# Mutating a minibinder against a bacterial acyl carrier protein

The target is an acyl carrier protein from *Parasutterella excrementihominis*, possibly a single domain of it. The binding site is a mostly helical surface with both nonpolar and charged side chains, and the binder is a 69-residue minibinder with three helices.

Target sequence: MKQYTREEIYNEVVGIMNKLFEIPTDEITSESKLMDDLDLDSIDAVEMIVQLQKMTGKRIQPEQFQSVRTVNDVVDVLEKLLNENNQKN

Starting binder sequence: SEERFRLLMRALARNPEEVYSIIDNLTDIRAAIFSVDEGDPEEKAQLERMYDGARELLDDVVEEAAQNQ

The two are predicted to dock like this:
């Protein structure tokens, strides 16, 4: 099974923001605030979540994004989601 | 803001196929807006109006979901 590195996840997230919202990738950092720095609203955030679910094949629950404010927070959620249950239980 | 995000995620949980369909349409319209020729501002404006209309439709679905619960 493929393990996702944090760097790979970050690059995918940045790529989606560039593709969906035309935000230049060099203006995005892990500390960028989604709404304050990148001017994304609630619908934009849901658009991004939908793309991330399509790309990863994983269902993302609303409570996983309640505390998300920065790009790094998105990467944290996806890292846990993508690397969760890599062992059979 | 945060309240609208929570209502949107609740609507997604209750009516995932309808919400996903609207979101896919928004994504497609946004991609079309970015692809339109710079020399055709009227087509871009039409696509932007379509985008706004699709966002209003999503607001209606969210409000309907809140009323049903």
């Amino acid at each position: 099974m493929k393990q996702y590195t944090r760097e790979e996840i970050y690059n995918e997230v940045v790529g989606i923001m560039n593709k969906l919202f035309e935000i230049p990738t060099d203006e995005i950092t892990s500390e960028s605030k989604l709404m304050d720095d990148l001017d994304l609203d609630s619908i934009d955030a849901v658009e991004m979540i939908v793309q991330l679910q399509k790309m990863t094949g994983k269902r993302i629950q609303p409570e996983q994004f309640q505390s998300v404010r920065t790009v790094n927070d998105v990467v944290d959620v996806l890292e846990k989601l993508l690397n969760e249950n890599n062992q059979k239980n | 803001s945060e309240e609208r995000f929570r209502l949107l995620m609740r609507a997604l949980a209750r009516n995932p196929e309808e919400v996903y369909s609207i979101i896919d349409n928004l994504t497609d319209i946004r991609a079309a807006i970015f692809s339109v020729d710079e020399g055709d501002p009227e087509e871009k404006a039409q696509l932007e109006r379509m985008y706004d209309g699709a966002r209003e439709l999503l607001d209606d679905v969210v409000e309907e979901a809140a009323q049903n619960q």

All structures and outcomes here are computed, with each change judged from a predicted interface rather than by experiment. Mutations are always in the binder. Each mutant is compared with the parent sequence, meaning the best design up to that point.

## 1. F5L, R30Y, F34L

It is through F5L, R30Y and F34L that the binder is modified, and its predicted affinity falls sharply. In the parent, Phe5 of helix 1 rests on target Ala45, Val46, Ile49 and Phe65. On binder helix 2, Arg30 forms salt bridges with target Asp44 and Glu47, and Phe34 lies against target Phe21 and Glu22. The mutant cannot be placed reliably, but less nonpolar bulk and the missing positive charge may both contribute.

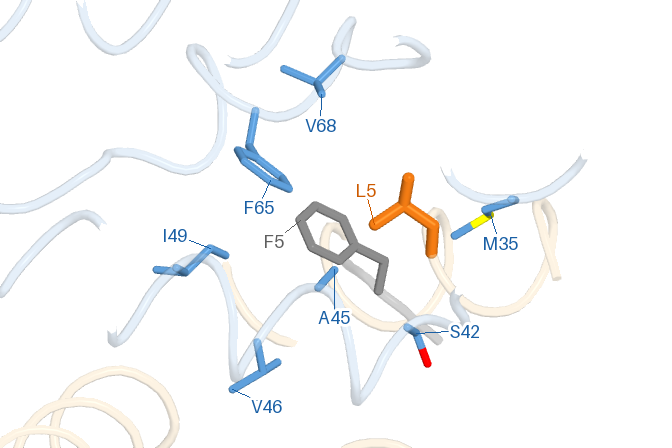
F5L near target Ala45, Val46, Ile49 and Phe65, with the old side chain gray, the new one orange and target residues blue. Here and below, any dashes link polar atoms that lie close in one sampled model; the text goes by what most predictions agree on, which may be fewer bonds.

## 2. I23V, F34D, D59T

Under I23V, F34D and D59T, modelled binding is worse. Binder Ile23 originally touches target Val46, Glu47 and Val50, while binder Asp59 only grazes target Ile43. No dependable pose emerges, though an aspartate at binder position 34 could repel target Glu22.

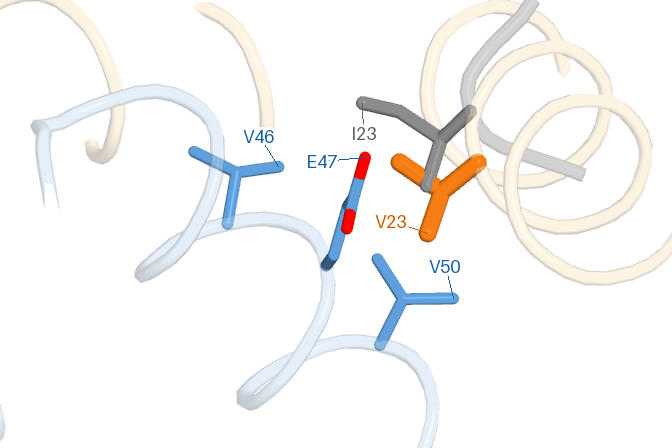
I23V with target Val46, Glu47 and Val50.

## 3. F5L, M9Q, R30P

For the F5L, M9Q and R30P mutant, the result is a large loss in predicted binding. Glutamine makes binder position 9 polar, where methionine covers target Ile49 and Pro62. Proline removes the charge of binder Arg30 and may distort helix 2. With the pose uncertain, these explanations remain tentative.

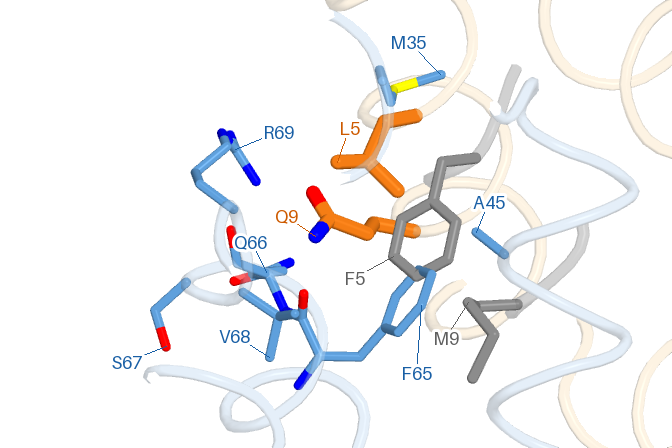
F5L and M9Q with target Ala45, Phe65 and Gln66.

## 4. R4L, F5Y, L58M

With R4L, F5Y and L58M, the predicted interaction is essentially undisturbed. Binder Tyr5 keeps the phenylalanine's packing and adds a hydrogen bond to the backbone of target Phe65. Binder Leu4 settles against target Ser42, and binder Met58 covers target Ile43 as leucine does. The substitutions appear tolerated, but the parent is retained.

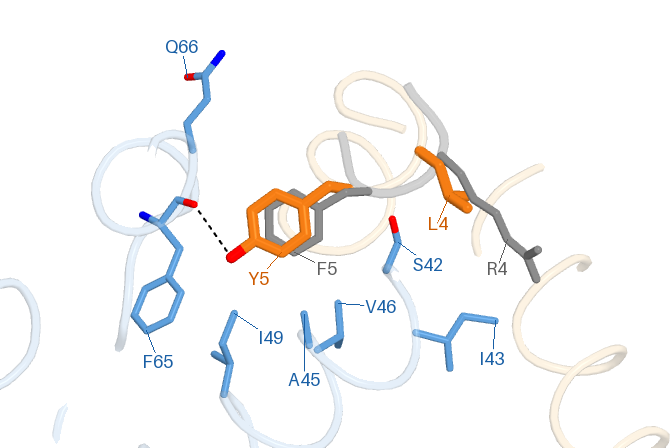
F5Y and R4L with target Ser42, Ala45, Val46, Ile49 and Phe65.

## 5. L8A, Y51F, E56Q

The expected effect of L8A, Y51F and E56Q on affinity is detrimental. Alanine offers less surface than binder Leu8, which contacts target Ile43 and Val46. Phenylalanine lacks the hydroxyl through which binder Tyr51 bonds to target Glu47. Either could matter, although the pose is unresolved. Binder Glu56 has no stable contact to lose.

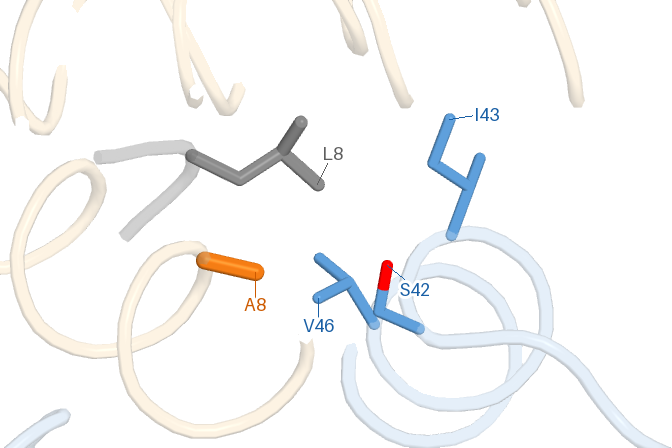
L8A with target Ser42, Ile43 and Val46.

## 6. F5T, D24E, R30Y

Relative to the parent, the F5T, D24E and R30Y mutant is predicted to bind far worse. Its placement is unreliable. Glutamate preserves the charge that pairs binder Asp24 with target Lys54, so suspicion falls more on the lost ring of binder Phe5 and the lost charge of Arg30.

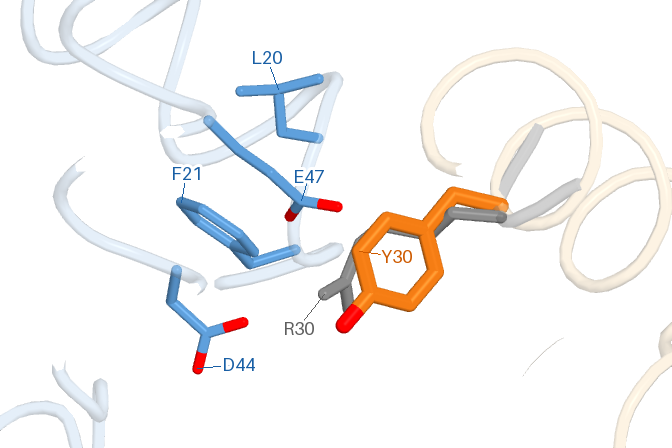
R30Y, overlaid on the parent's pose, with target Leu20, Phe21, Asp44 and Glu47.

## 7. R10Q, F34Q, D37R

R10Q, F34Q and D37R modify the binder, and its predicted affinity rises. Binder Gln34 gives up contact with target Phe21, stays against Glu22 and hydrogen-bonds to the backbone of Lys19. In a binder loop, Arg37 forms a salt bridge with target Glu22, where aspartate had no steady partner. Position 10 makes no lasting contact either way. Better polar complementarity probably explains the gain, and this mutant becomes the parent.

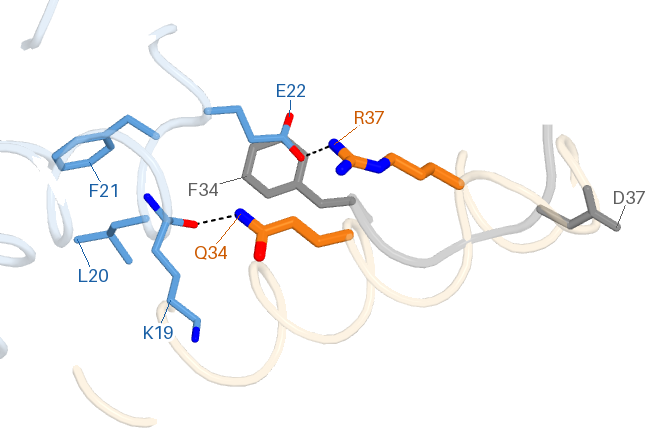
F34Q and D37R with target Lys19, Leu20, Phe21 and Glu22.

## 8. R6M, Y20T, D59L

Under R6M, Y20T and D59L, modelled binding is much better. Two charged binder residues that scarcely reach the target become nonpolar contacts: Met6 lies on target Pro62 and Gln66, and Leu59 on target Ile43. Binder Thr20 largely surrenders the tyrosine's contacts with target Val50 and Gln53, and binder Arg30 and Gln34 lose their hydrogen bonds to the target backbone. The added nonpolar coverage plausibly outweighs these losses. All three mutations are carried forward.

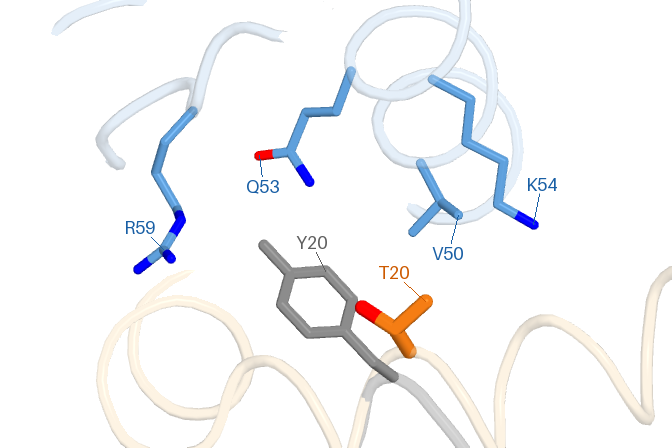
Y20T with target Val50, Gln53 and Lys54.

## 9. T27N, R30M, R55W

The T27N, R30M and R55W mutant shows a large loss in computed binding and has no well-defined pose. In the parent, Thr27 touches target Leu20, and Arg55 of helix 3 pairs with target Asp41 and Asp44. Removing both binder arginines probably leaves the target's acidic cluster poorly compensated.

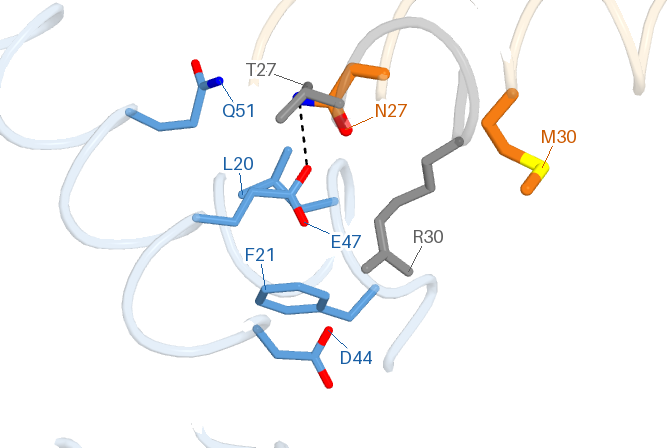
T27N and R30M with target Leu20, Phe21, Asp44 and Glu47.

## 10. S1Q, E2S, R55M

Due to S1Q, E2S and R55M, the predicted interaction is undermined. Binder Gln1 keeps the backbone hydrogen bond to target Ser42 and reaches Met35. However, binder Ser2 loses the salt bridge to target Arg69, and binder Met55 still touches target Ile43 but cannot pair with Asp41 or Asp44. The combined loss of ion pairs may be responsible.

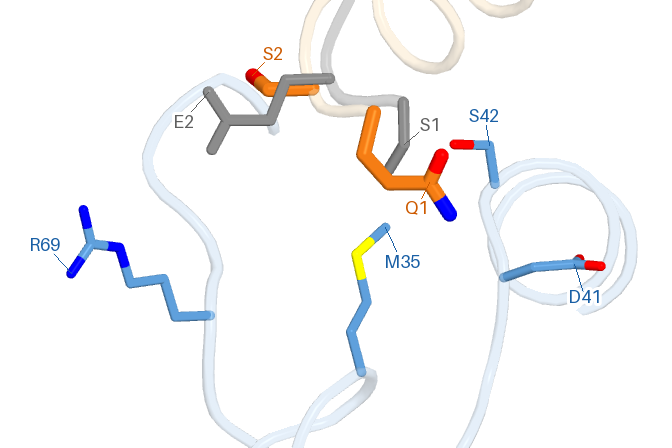
S1Q and E2S with target Met35, Ser42 and Arg69.

## 11. E2D, F5H, R30E

The expected effect of E2D, F5H and R30E is strongly detrimental, and no trustworthy pose results. Binder Asp2 retains its charge, but His5 brings a polar ring to a nonpolar patch. Binder Glu30 would face target Asp44 and Glu47, presumably replacing attraction with repulsion.

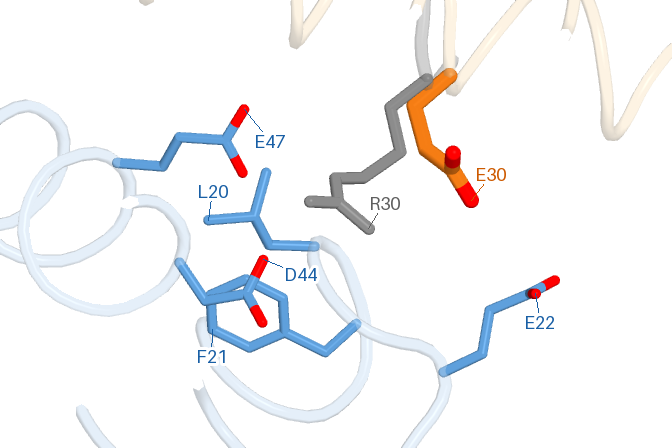
R30E, overlaid on the parent's pose, with target Leu20, Phe21, Asp44 and Glu47.

## 12. L8Y, L26F, L59S

Relative to the parent, the L8Y, L26F and L59S mutant is expected to bind far worse. Binder Tyr8 keeps the leucine's partners, target Ser42, Ile43 and Val46. Binder Phe26 gains packing on target Ile43, while binder Ser59 loses it. That loss and crowding by the larger rings are possible causes, but the contacts alone do not explain so large a drop.

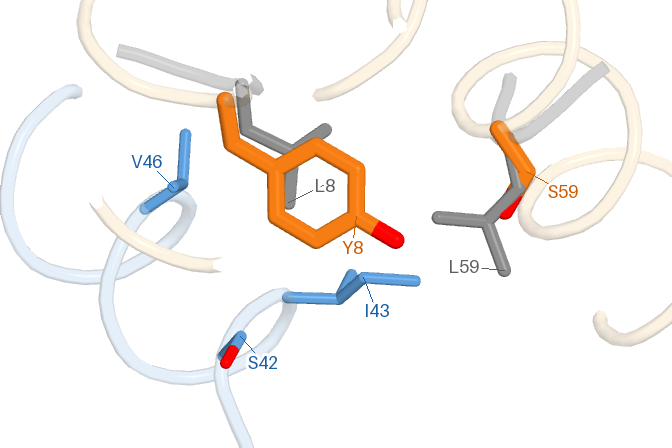
L8Y and L59S with target Ser42, Ile43 and Val46.

## 13. S1H, M9Y, T27M

With S1H, M9Y and T27M, predicted affinity falls steeply. Binder His1 loses the hydrogen bond to target Ser42, and binder Met27 trades target Leu20 for Val50 and Gln51. Binder Tyr9 contacts target Pro62 and Glu63 but not Ile49. Binder Phe5 also leaves target Val46 and Ile49, suggesting that helix 1 sits less snugly, a cost that new contacts on helix 2 apparently cannot offset.

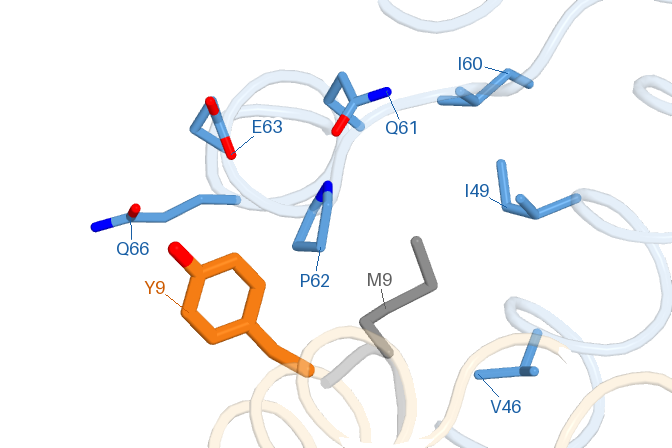
M9Y with target Ile49, Pro62 and Glu63.

## 14. F5Y, M9K, L12V

Under F5Y, M9K and L12V, computed binding is much worse, with no reliable pose. Since mutant 4 tolerates F5Y, the likelier causes are binder Lys9, which brings charge toward target Ile49 and Pro62, and binder Val12, which may fall short of the leucine's partner, target Val50.

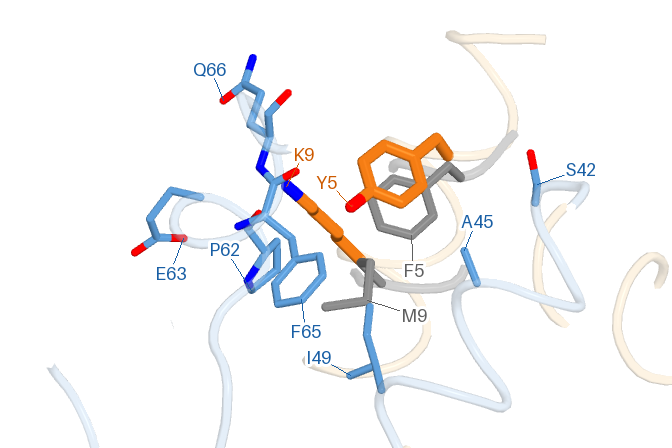
F5Y and M9K, overlaid on the parent's pose, with target Ala45, Ile49, Pro62 and Phe65.

## 15. E2R, Q10I, R55L

For E2R, Q10I and R55L, the result is approximate parity in predicted binding, so the parent stays. Binder Arg2 now shares the charge of nearby target Arg69, but hydrogen-bonds to the backbone of target Phe65, Gln66 and Val68. Binder Ile10 touches target Pro62, as Gln10 does in the current parent. Binder Leu55 keeps target Ile43 without the salt bridges. The same ion pairs disappear in mutant 10, so the new hydrogen bonds may compensate here.

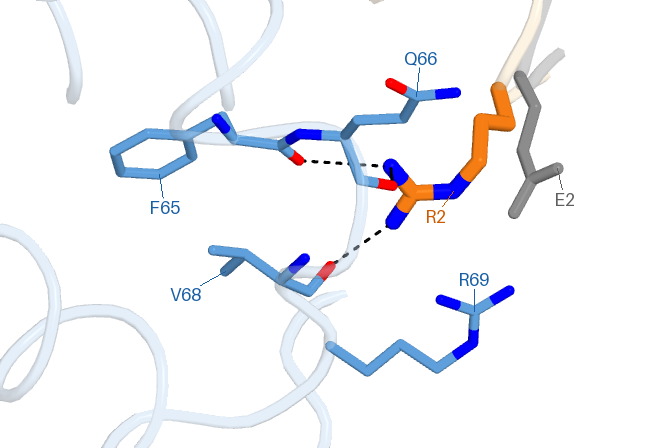
E2R with target Phe65, Gln66, Val68 and Arg69.

## 16. I23V, E56Q, V62A

Due to I23V, E56Q and V62A, the modelled interaction is reinforced, and this mutant becomes the parent. Binder Val23 keeps target Glu47 and Val50 but releases Val46, while binder positions 56 and 62 have no steady contacts before or after. The contacts do not account for the gain. It does suggest that the other mutations drive the losses in mutants 2 and 5, although the parent differs there.

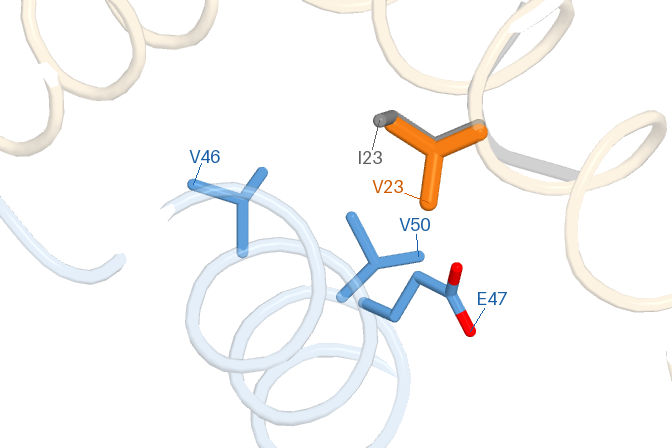
I23V with target Val46, Glu47 and Val50.

## 17. L8I, S21R, P41T

From L8I, S21R and P41T, no appreciable effect on affinity is expected, and the parent is kept. Binder Ile8 retains only target Val46, and binder positions 21 and 41 make no steady contact. Binder Arg37 loses its salt bridge and Leu12 its packing, while binder Val23 reaches target Val46 and binder Thr27 bonds to target Glu47. These shifts may roughly cancel.

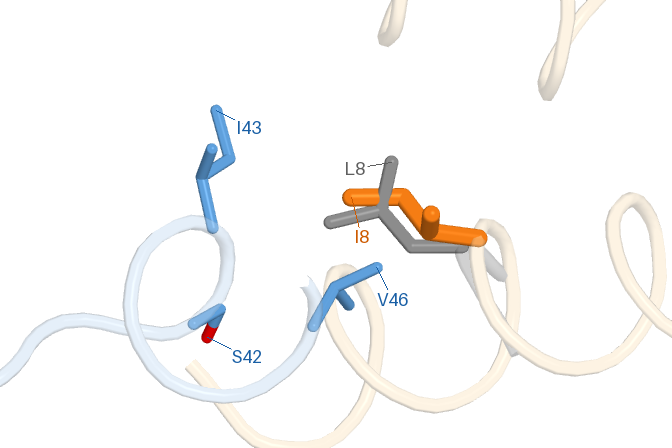
L8I with target Ser42, Ile43 and Val46.

## Final design and what the target favors

The best design is mutant 16, which carries R6M, R10Q, Y20T, I23V, F34Q, D37R, E56Q, D59L and V62A. Its interface is confidently modelled, and it is predicted to bind far better than the starting design.

Final binder sequence: SEERFMLLMQALARNPEEVTSIVDNLTDIRAAIQSVREGDPEEKAQLERMYDGARQLLLDVAEEAAQNQ

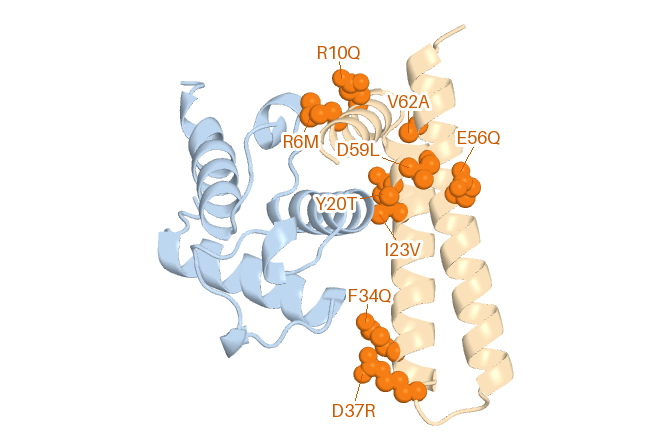
The final complex, with the target pale blue, the binder pale orange and side chains that differ from the start as orange spheres.

Because the mutations come in groups, preferences at single positions are inferences. The predictions favor nonpolar coverage of target Ile43, Val46, Ile49, Val50, Pro62 and Phe65. On the binder, this means phenylalanine or tyrosine at 5, methionine at 6 and 9, leucine or isoleucine at 8, and leucine at 12 and 59, with valine sufficient at 23.

They also favor positive charge opposite the target's acids, above all binder Arg30 against target Asp44 and Glu47. Every mutant lacking it is predicted to bind far worse. Binder Arg55 suits target Asp41 and Asp44 but appears replaceable in some contexts, and binder Gln34 with Arg37 suits the edge around target Glu22.

The changes to avoid, according to the predictions, are replacing binder Arg30 or Met9, putting a smaller side chain at 5, using alanine or tyrosine at 8, and placing an acid at 34 or a small polar residue at 59.